Minibinder variants against a bacterial putative pre-16S rRNA nuclease

Target nuclease: MKKTTKTSSHIFIGFDFGLKRIGVAIGQTITKHARPLDTIKAKSGIPDWNALTKIINKWLPDALIVGIPLHMDGTDQTISHHARQFAKSLHKRYQLPVYETDERLTTKDARERLFAQGGYQALQDGQVDRVAAQLILQNWLAAKSDKNN

Starting binder, 92 residues: EEESEEESREKNALLLKLVEEFKELIKTDPSEAFRLLKSIMFEMLFNPEAIDRRVIEEVLRELEDSIKSVPNEPEFKDFYERMKKEVLKAAQ

The two are predicted to dock like this:
Amino acid sequence: MKKTTKTSSHIFIGFDFGLKRIGVAIGQTITKHARPLDTIKAKSGIPDWNALTKIINKWLPDALIVGIPLHMDGTDQTISHHARQFAKSLHKRYQLPVYETDERLTTKDARERLFAQGGYQALQDGQVDRVAAQLILQNWLAAKSDKNN
Amino acid sequence: EEESEEESREKNALLLKLVEEFKELIKTDPSEAFRLLKSIMFEMLFNPEAIDRRVIEEVLRELEDSIKSVPNEPEFKDFYERMKKEVLKAAQ
């Protein structure tokens, strides 16, 4: 019996949620690559919706991915609730599917990768937030591929 | 370096294959064709160093020709023209 695994062509935007800044990355299913895209200002977890809408309208993503910063035991913490509220707001505003994913250690990993590349200079200007978003999205894309295999 | 050249050849070949799929999909499944168009443009925009410039030019020509064949689908042309500008900027 022949089974064909179809890889749909999808563009995703991923978010590293923070109360003051939100990292943004973009990626796709065919190559499973993600790239850092932007960093958006936030006030108490409320994003600059105009800036975010411009990004959404420019790239026309098929779905959105939000990293949820959990305690290491996998339980919610205060910022986790803000991140989930952000995800709900994304769905309501843009009418796109929004997936939540575990982001434990991705910000730390992003800082380590940037530091290894260029020391403390590489950690500036919102680069950590963007790379964290990239790692969140890359991990999501990799996990999705494994399940489809 | 040798691994980098092999990755570049694989990405160029993938891009050309996706264009051929797009040319068929635009006739039969415009929704899937539009999603594929986004992926093709994404690769050229965010990986221009890995893609031969001649391949970028060929892909753009092939996409443009196919999009012209469906004039009643203006969203293809609108998206393509916007992204073409970005792709050409990134290739500088």

The target site has a hydrophobic core of strand residues Ile11, Ile26, Gly27 and Leu37, beside helical Trp59. Ser9, Gln28, Ile30, Arg35, Lys58, Leu60 and Asp62 surround it, and the binder meets it mainly through helices 2 and 4. All structures and binding changes here are computed predictions, not measurements. Each variant is built on the baseline, the best design so far.

1. E43D/E86N. Binder Glu43 hydrogen-bonds to target Gln28, and binder Glu86 forms a salt bridge with target Lys58. This variant is predicted to perform far worse than the baseline. No reliable complex emerges. Both side chains get shorter and one loses its charge, which may weaken those contacts, but the effects cannot be separated. The starting design stays.

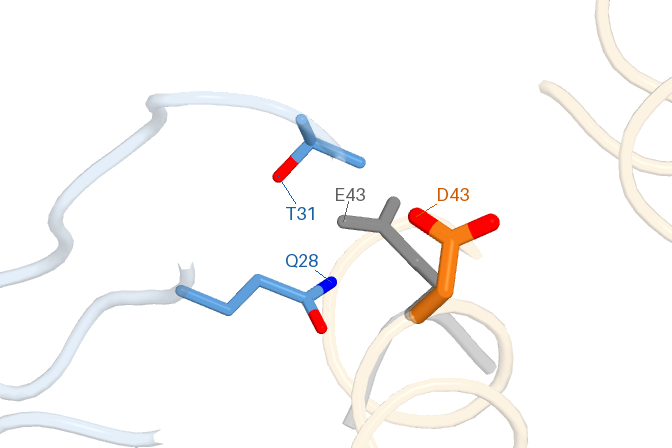
E43D near target Gln28 and Thr31, with the old side chain gray, the new one orange and target residues blue. Dashes in these pictures mark polar contacts in a single prediction; the description keeps to bonds found in a majority of the models.

2. D29N/S39V. Binder Asp29 lies in a loop without a lasting target contact, while Ser39 on helix 2 hydrogen-bonds to target Ser9 and Gln28. With these swaps in the binder, predicted affinity rises. Val39 rests against target Ser9, Ile11, Gln28 and Ile30, and binder Leu14 also reaches Ile30. A small hydrophobic group plausibly suits the isoleucines better than a hydroxyl does, though D29N may contribute. Both swaps enter the baseline.

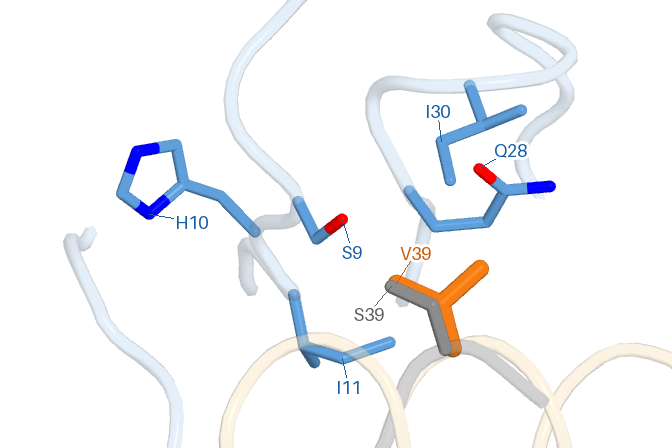
S39V among target Ser9, Ile11, Gln28 and Ile30.

3. L36R/R82S. Binder Leu36 on helix 2 leans on target Ser9, and Arg82 on helix 4 hydrogen-bonds to the backbone of target Lys58. Carrying this pair, the modelled complex appears about as stable as the baseline. Ser82 lets go of the target, while binder Arg36, Glu32 and Arg35 gain hydrogen bonds to target Ser9. Gains and losses may cancel. Neither swap is kept.

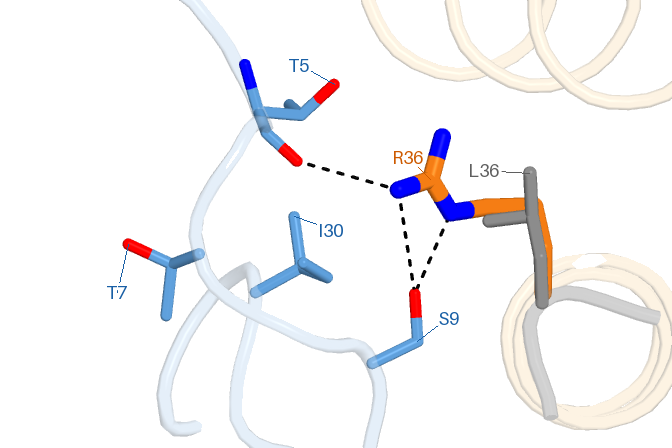
L36R near target Thr5, Thr7, Ser9 and Ile30.

4. F42H. Binder Phe42 on helix 2 covers target Ile11, Ile26, Gly27 and Gln28. Predicted effect: strongly affinity-reducing. His42 still touches the first three and reaches target Trp59, but its smaller, polar ring is probably a poor match for so hydrophobic a surface. Phe42 stays.

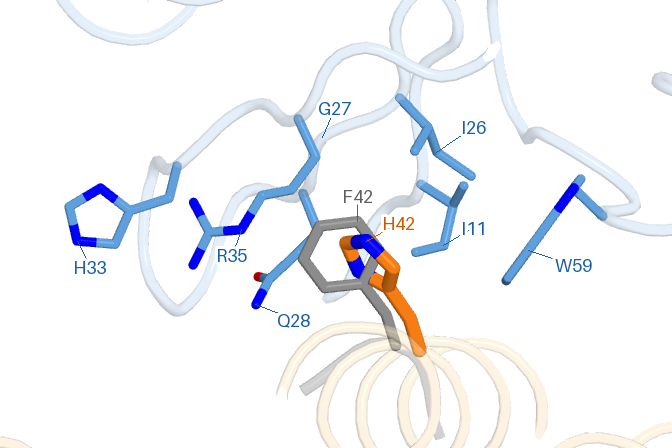
F42H with target Ile11, Ile26, Gly27, Gln28 and Trp59.

5. R82I. Binder Arg82 donates a hydrogen bond to the target backbone at Lys58. Relative to the baseline, this swap reduces predicted binding. Ile82 finds no stable contact, and binder Lys38 loses its packing against target Leu60. The missing hydrogen bond is a plausible cause, and L36R may have offset the same loss in variant 3. The swap is dropped.

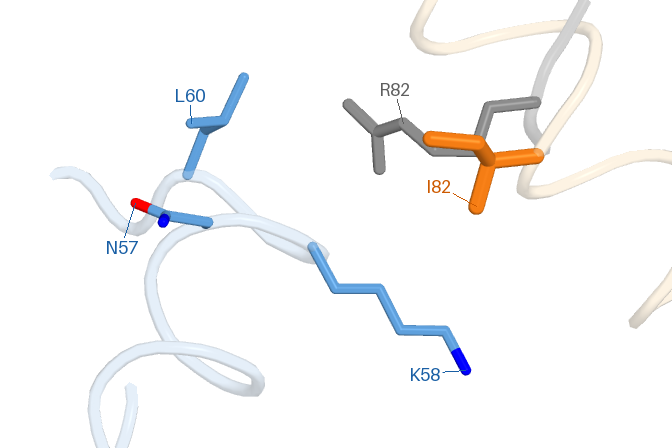
R82I beside target Asn57, Lys58 and Leu60.

6. E7A/R82F. Binder Glu7 on helix 1 has no regular target partner, and Arg82 bonds to the backbone of target Lys58. Against the target, the variant is expected to perform far worse than the baseline. It cannot be placed with confidence. Phenylalanine cannot supply arginine's hydrogen bond, which fits variant 5, but E7A may share responsibility. The baseline is unchanged.

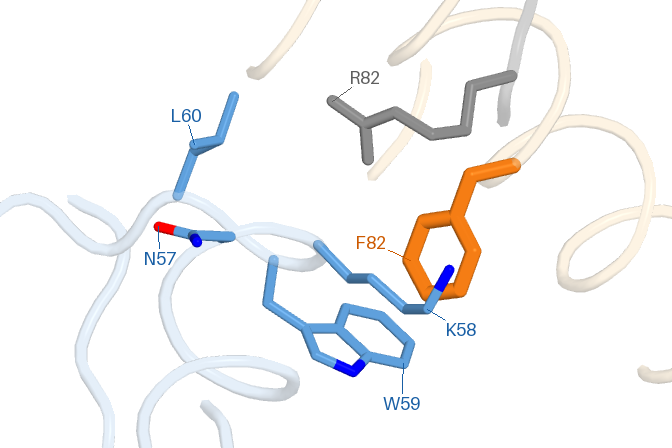
R82F near target Asn57, Lys58, Trp59 and Leu60.

7. F42K. The ring of binder Phe42 lies across the target strands at Ile11 and Ile26. When lysine goes in, predicted affinity falls sharply. The binding geometry becomes uncertain. Burying a charge here is likely costly, consistent with the poor showing of polar histidine. Phe42 is retained.

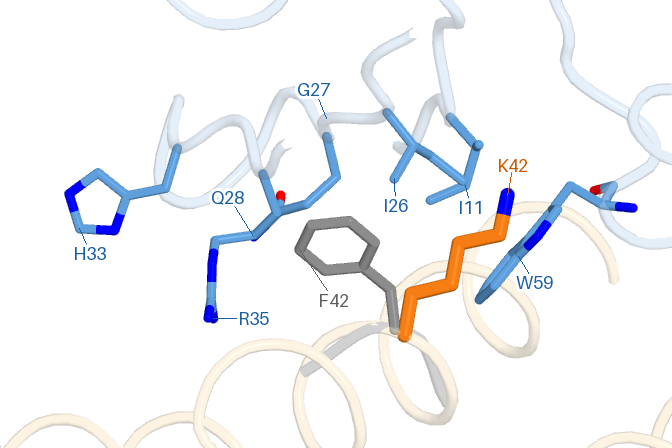
F42K, laid onto the earlier design's pose, with target Ile11, Ile26, Gln28 and Trp59.

8. E32R/F79A. Binder Glu32 on helix 2 grazes target Ser8 and Ser9, and Phe79 on helix 4 only brushes target Lys58, Trp59 and Leu60. With both swaps, the computed complex appears far less stable than the baseline. No dependable arrangement is found, and such light contacts do not explain so large a drop. Phe79 might support the binder's own fold, or the charge reversal might matter. Both swaps are discarded.

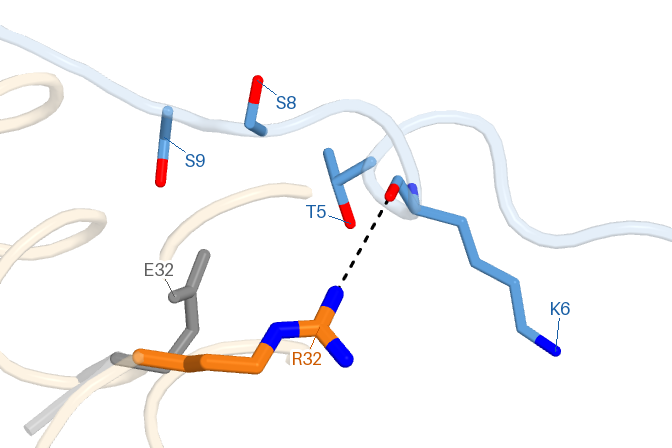
E32R near target Thr5, Lys6, Ser8 and Ser9.

9. F42W/F79E. Binder Phe42 sits on the target's hydrophobic strands, while Phe79 skims target Lys58 to Leu60. Predicted effect: strongly affinity-reducing. The complex is too uncertain to assign contacts. Tryptophan may be too bulky, or glutamate may disrupt packing around position 79, and this pair cannot distinguish the two. Both phenylalanines remain.

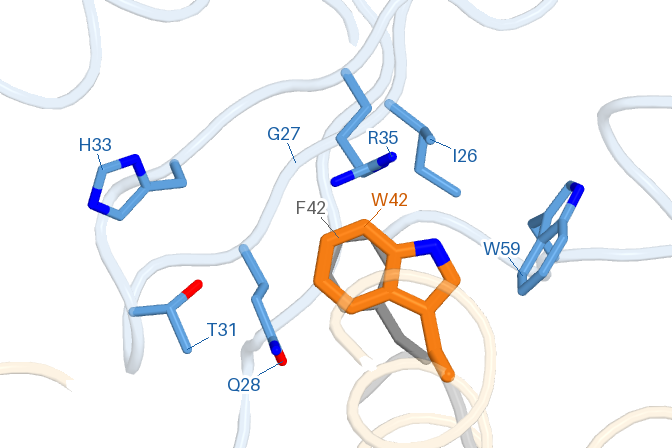
F42W with target Ile26, Gly27, Gln28, His33 and Trp59.

10. L45I. Binder Leu45 on helix 2 lies against target Trp59. What this swap does to predicted binding is improve it. Ile45 keeps the same partner, binder Phe79 settles onto target Leu60, and binder Leu14 leaves target Ile30. Branching closer to the backbone may refine the fit around the tryptophan, though the contacts give no clear explanation. Ile45 joins the baseline.

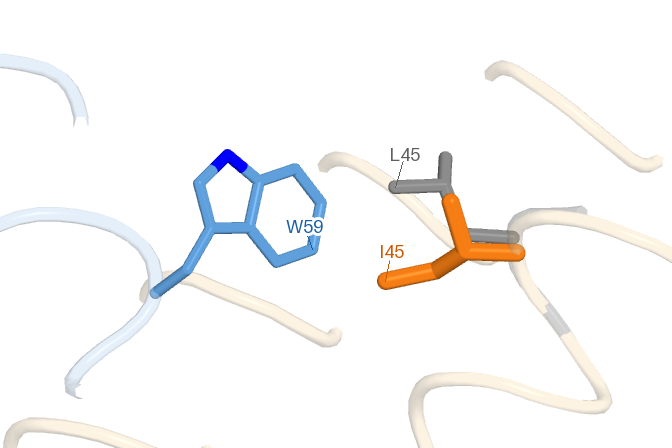
L45I beside target Trp59.

11. E21K. Binder Glu21 on helix 1 makes only glancing contact with target Lys6. The variant is predicted to perform on par with the baseline. Lys21 has no persistent partner, suggesting that charge matters little at this peripheral position. The swap is not carried forward.

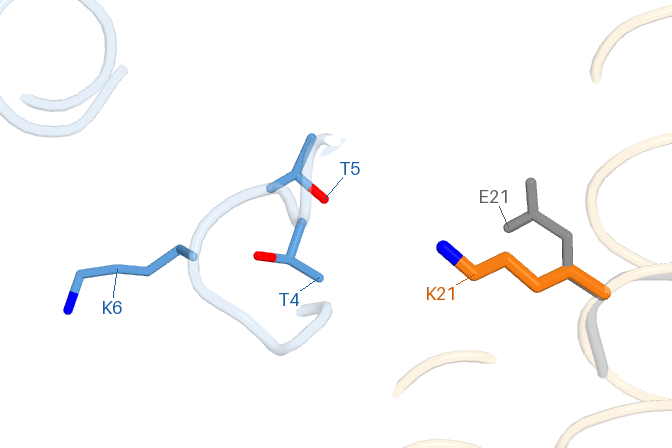
E21K near target Thr4, Thr5 and Lys6.

12. F79W. Binder Phe79 now rests on target Leu60. With tryptophan in its place, predicted affinity holds. Trp79 keeps that contact and hydrogen-bonds to the backbone of target Lys58, while binder Arg82 loses its bonds to the target backbone at Asn57 and Lys58. One donor seems to replace another without net benefit. Phe79 stays.

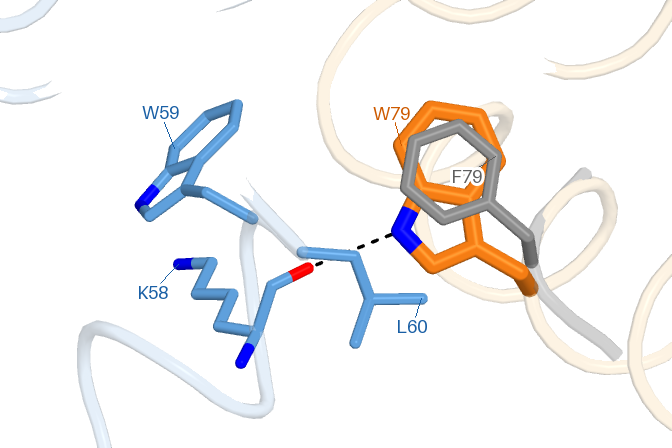
F79W with target Lys58, Trp59 and Leu60.

13. M83H/A90L. On binder helix 4, Met83 contacts target Lys58 and Trp59, and Ala90 has no lasting partner. Carrying these swaps, the modelled complex appears about as stable as the baseline. His83 preserves the packing and adds a hydrogen bond to the Lys58 backbone, while Leu90 stays unengaged. Binder Phe79 shifts from target Leu60 to Trp59, and binder Glu86 loses packing against target Lys58, perhaps offsetting the new bond. The baseline stands.

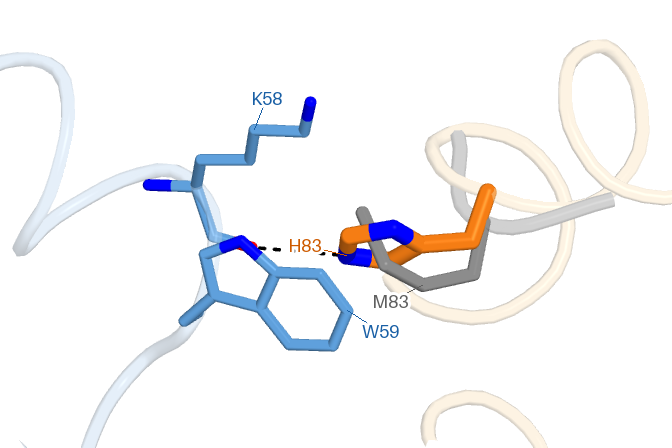
M83H beside target Lys58 and Trp59.

14. E43L/P71T. Binder Glu43 on helix 2 hydrogen-bonds to target Gln28 and Thr31, and binder Pro71 sits in a loop with no consistent target contact. Predicted effect: affinity-neutral. Leu43 only grazes the two target residues, and Thr71 gains no partner. The glutamate's hydrogen bonds seem dispensable, possibly because they barely repay the cost of stripping water from its charge. Neither swap is adopted.

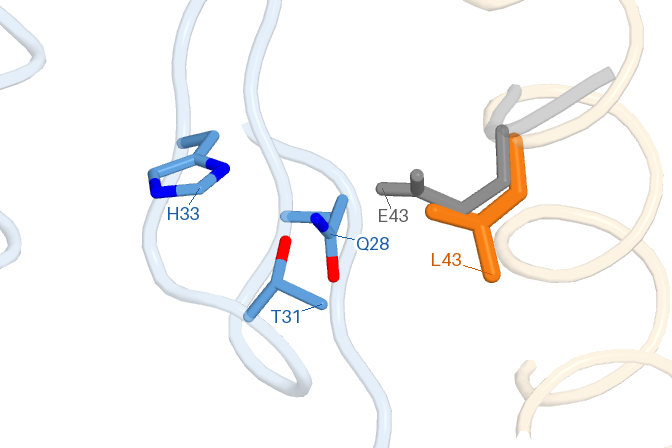
E43L near target Gln28, Thr31 and His33.

15. E43L/M83H. Binder Glu43 bonds to target Gln28 and Thr31, and binder Met83 lies against target Lys58 and Trp59. Relative to the baseline, this pair improves predicted binding. Leu43 again makes only light contact, and His83 again bonds to the Lys58 backbone. Binder Leu14, Phe79 and Arg82 gain packing against target Ile30, Trp59 and Lys58 respectively, while binder Lys38 and Phe46 lose some. Each swap appeared earlier in a neutral pair, so they may cooperate, or their earlier partners may have masked a benefit. Both are kept.

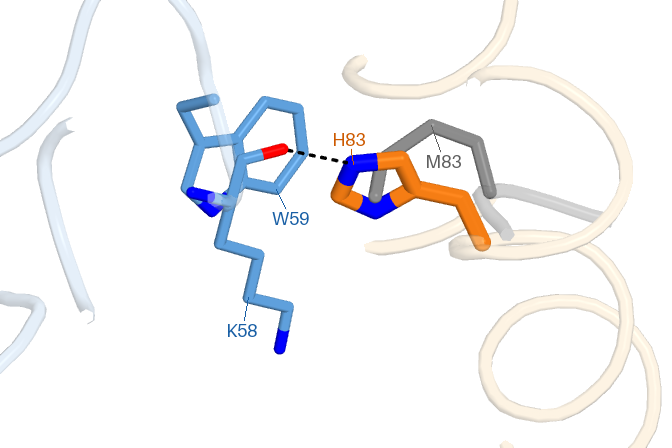
M83H with target Lys58 and Trp59.

Variant 15 is the best design overall. It carries D29N/S39V/E43L/L45I/M83H, has a confidently modelled interface, and is predicted to bind far better than the start.

Final binder: EEESEEESREKNALLLKLVEEFKELIKTNPSEAFRLLKVIMFLMIFNPEAIDRRVIEEVLRELEDSIKSVPNEPEFKDFYERHKKEVLKAAQ

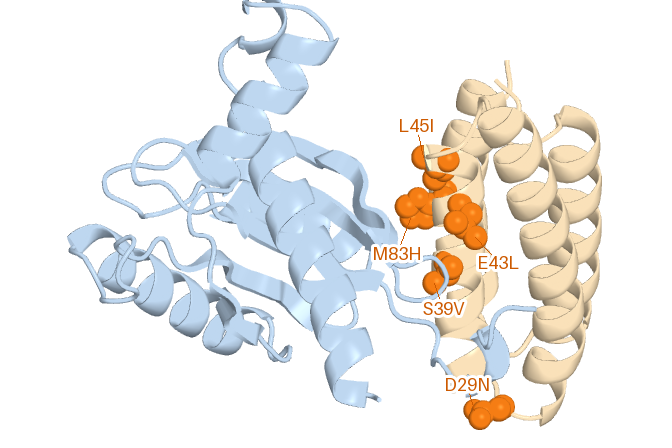
The whole final complex, with the target pale blue, the binder pale orange and side chains that differ from the start as orange spheres.

The predictions favor a hydrophobic face on binder helix 2: Phe42 over target Ile11 and Ile26, a small nonpolar Val39 near target Ile30, and Ile45 and Phe46 against target Trp59. Around it, binder Lys38 pairs with target Asp62 and binder Asn47 bonds to target Arg35, although positions 38, 46 and 47 were never varied.

On helix 4, they favor an aromatic residue at 79 and hydrogen-bond donors facing the target backbone around Lys58. These donors are Arg82 and His83, the latter showing a gain only alongside Leu43. Binder Glu86 complements the charge of target Lys58.

The predictions argue against polar or charged residues at binder position 42 and isoleucine at 82. Less certainly, because the swaps came in pairs, they also disfavor tryptophan at 42, phenylalanine at 82, removing the ring at 79, and shortening Glu43 and Glu86 together.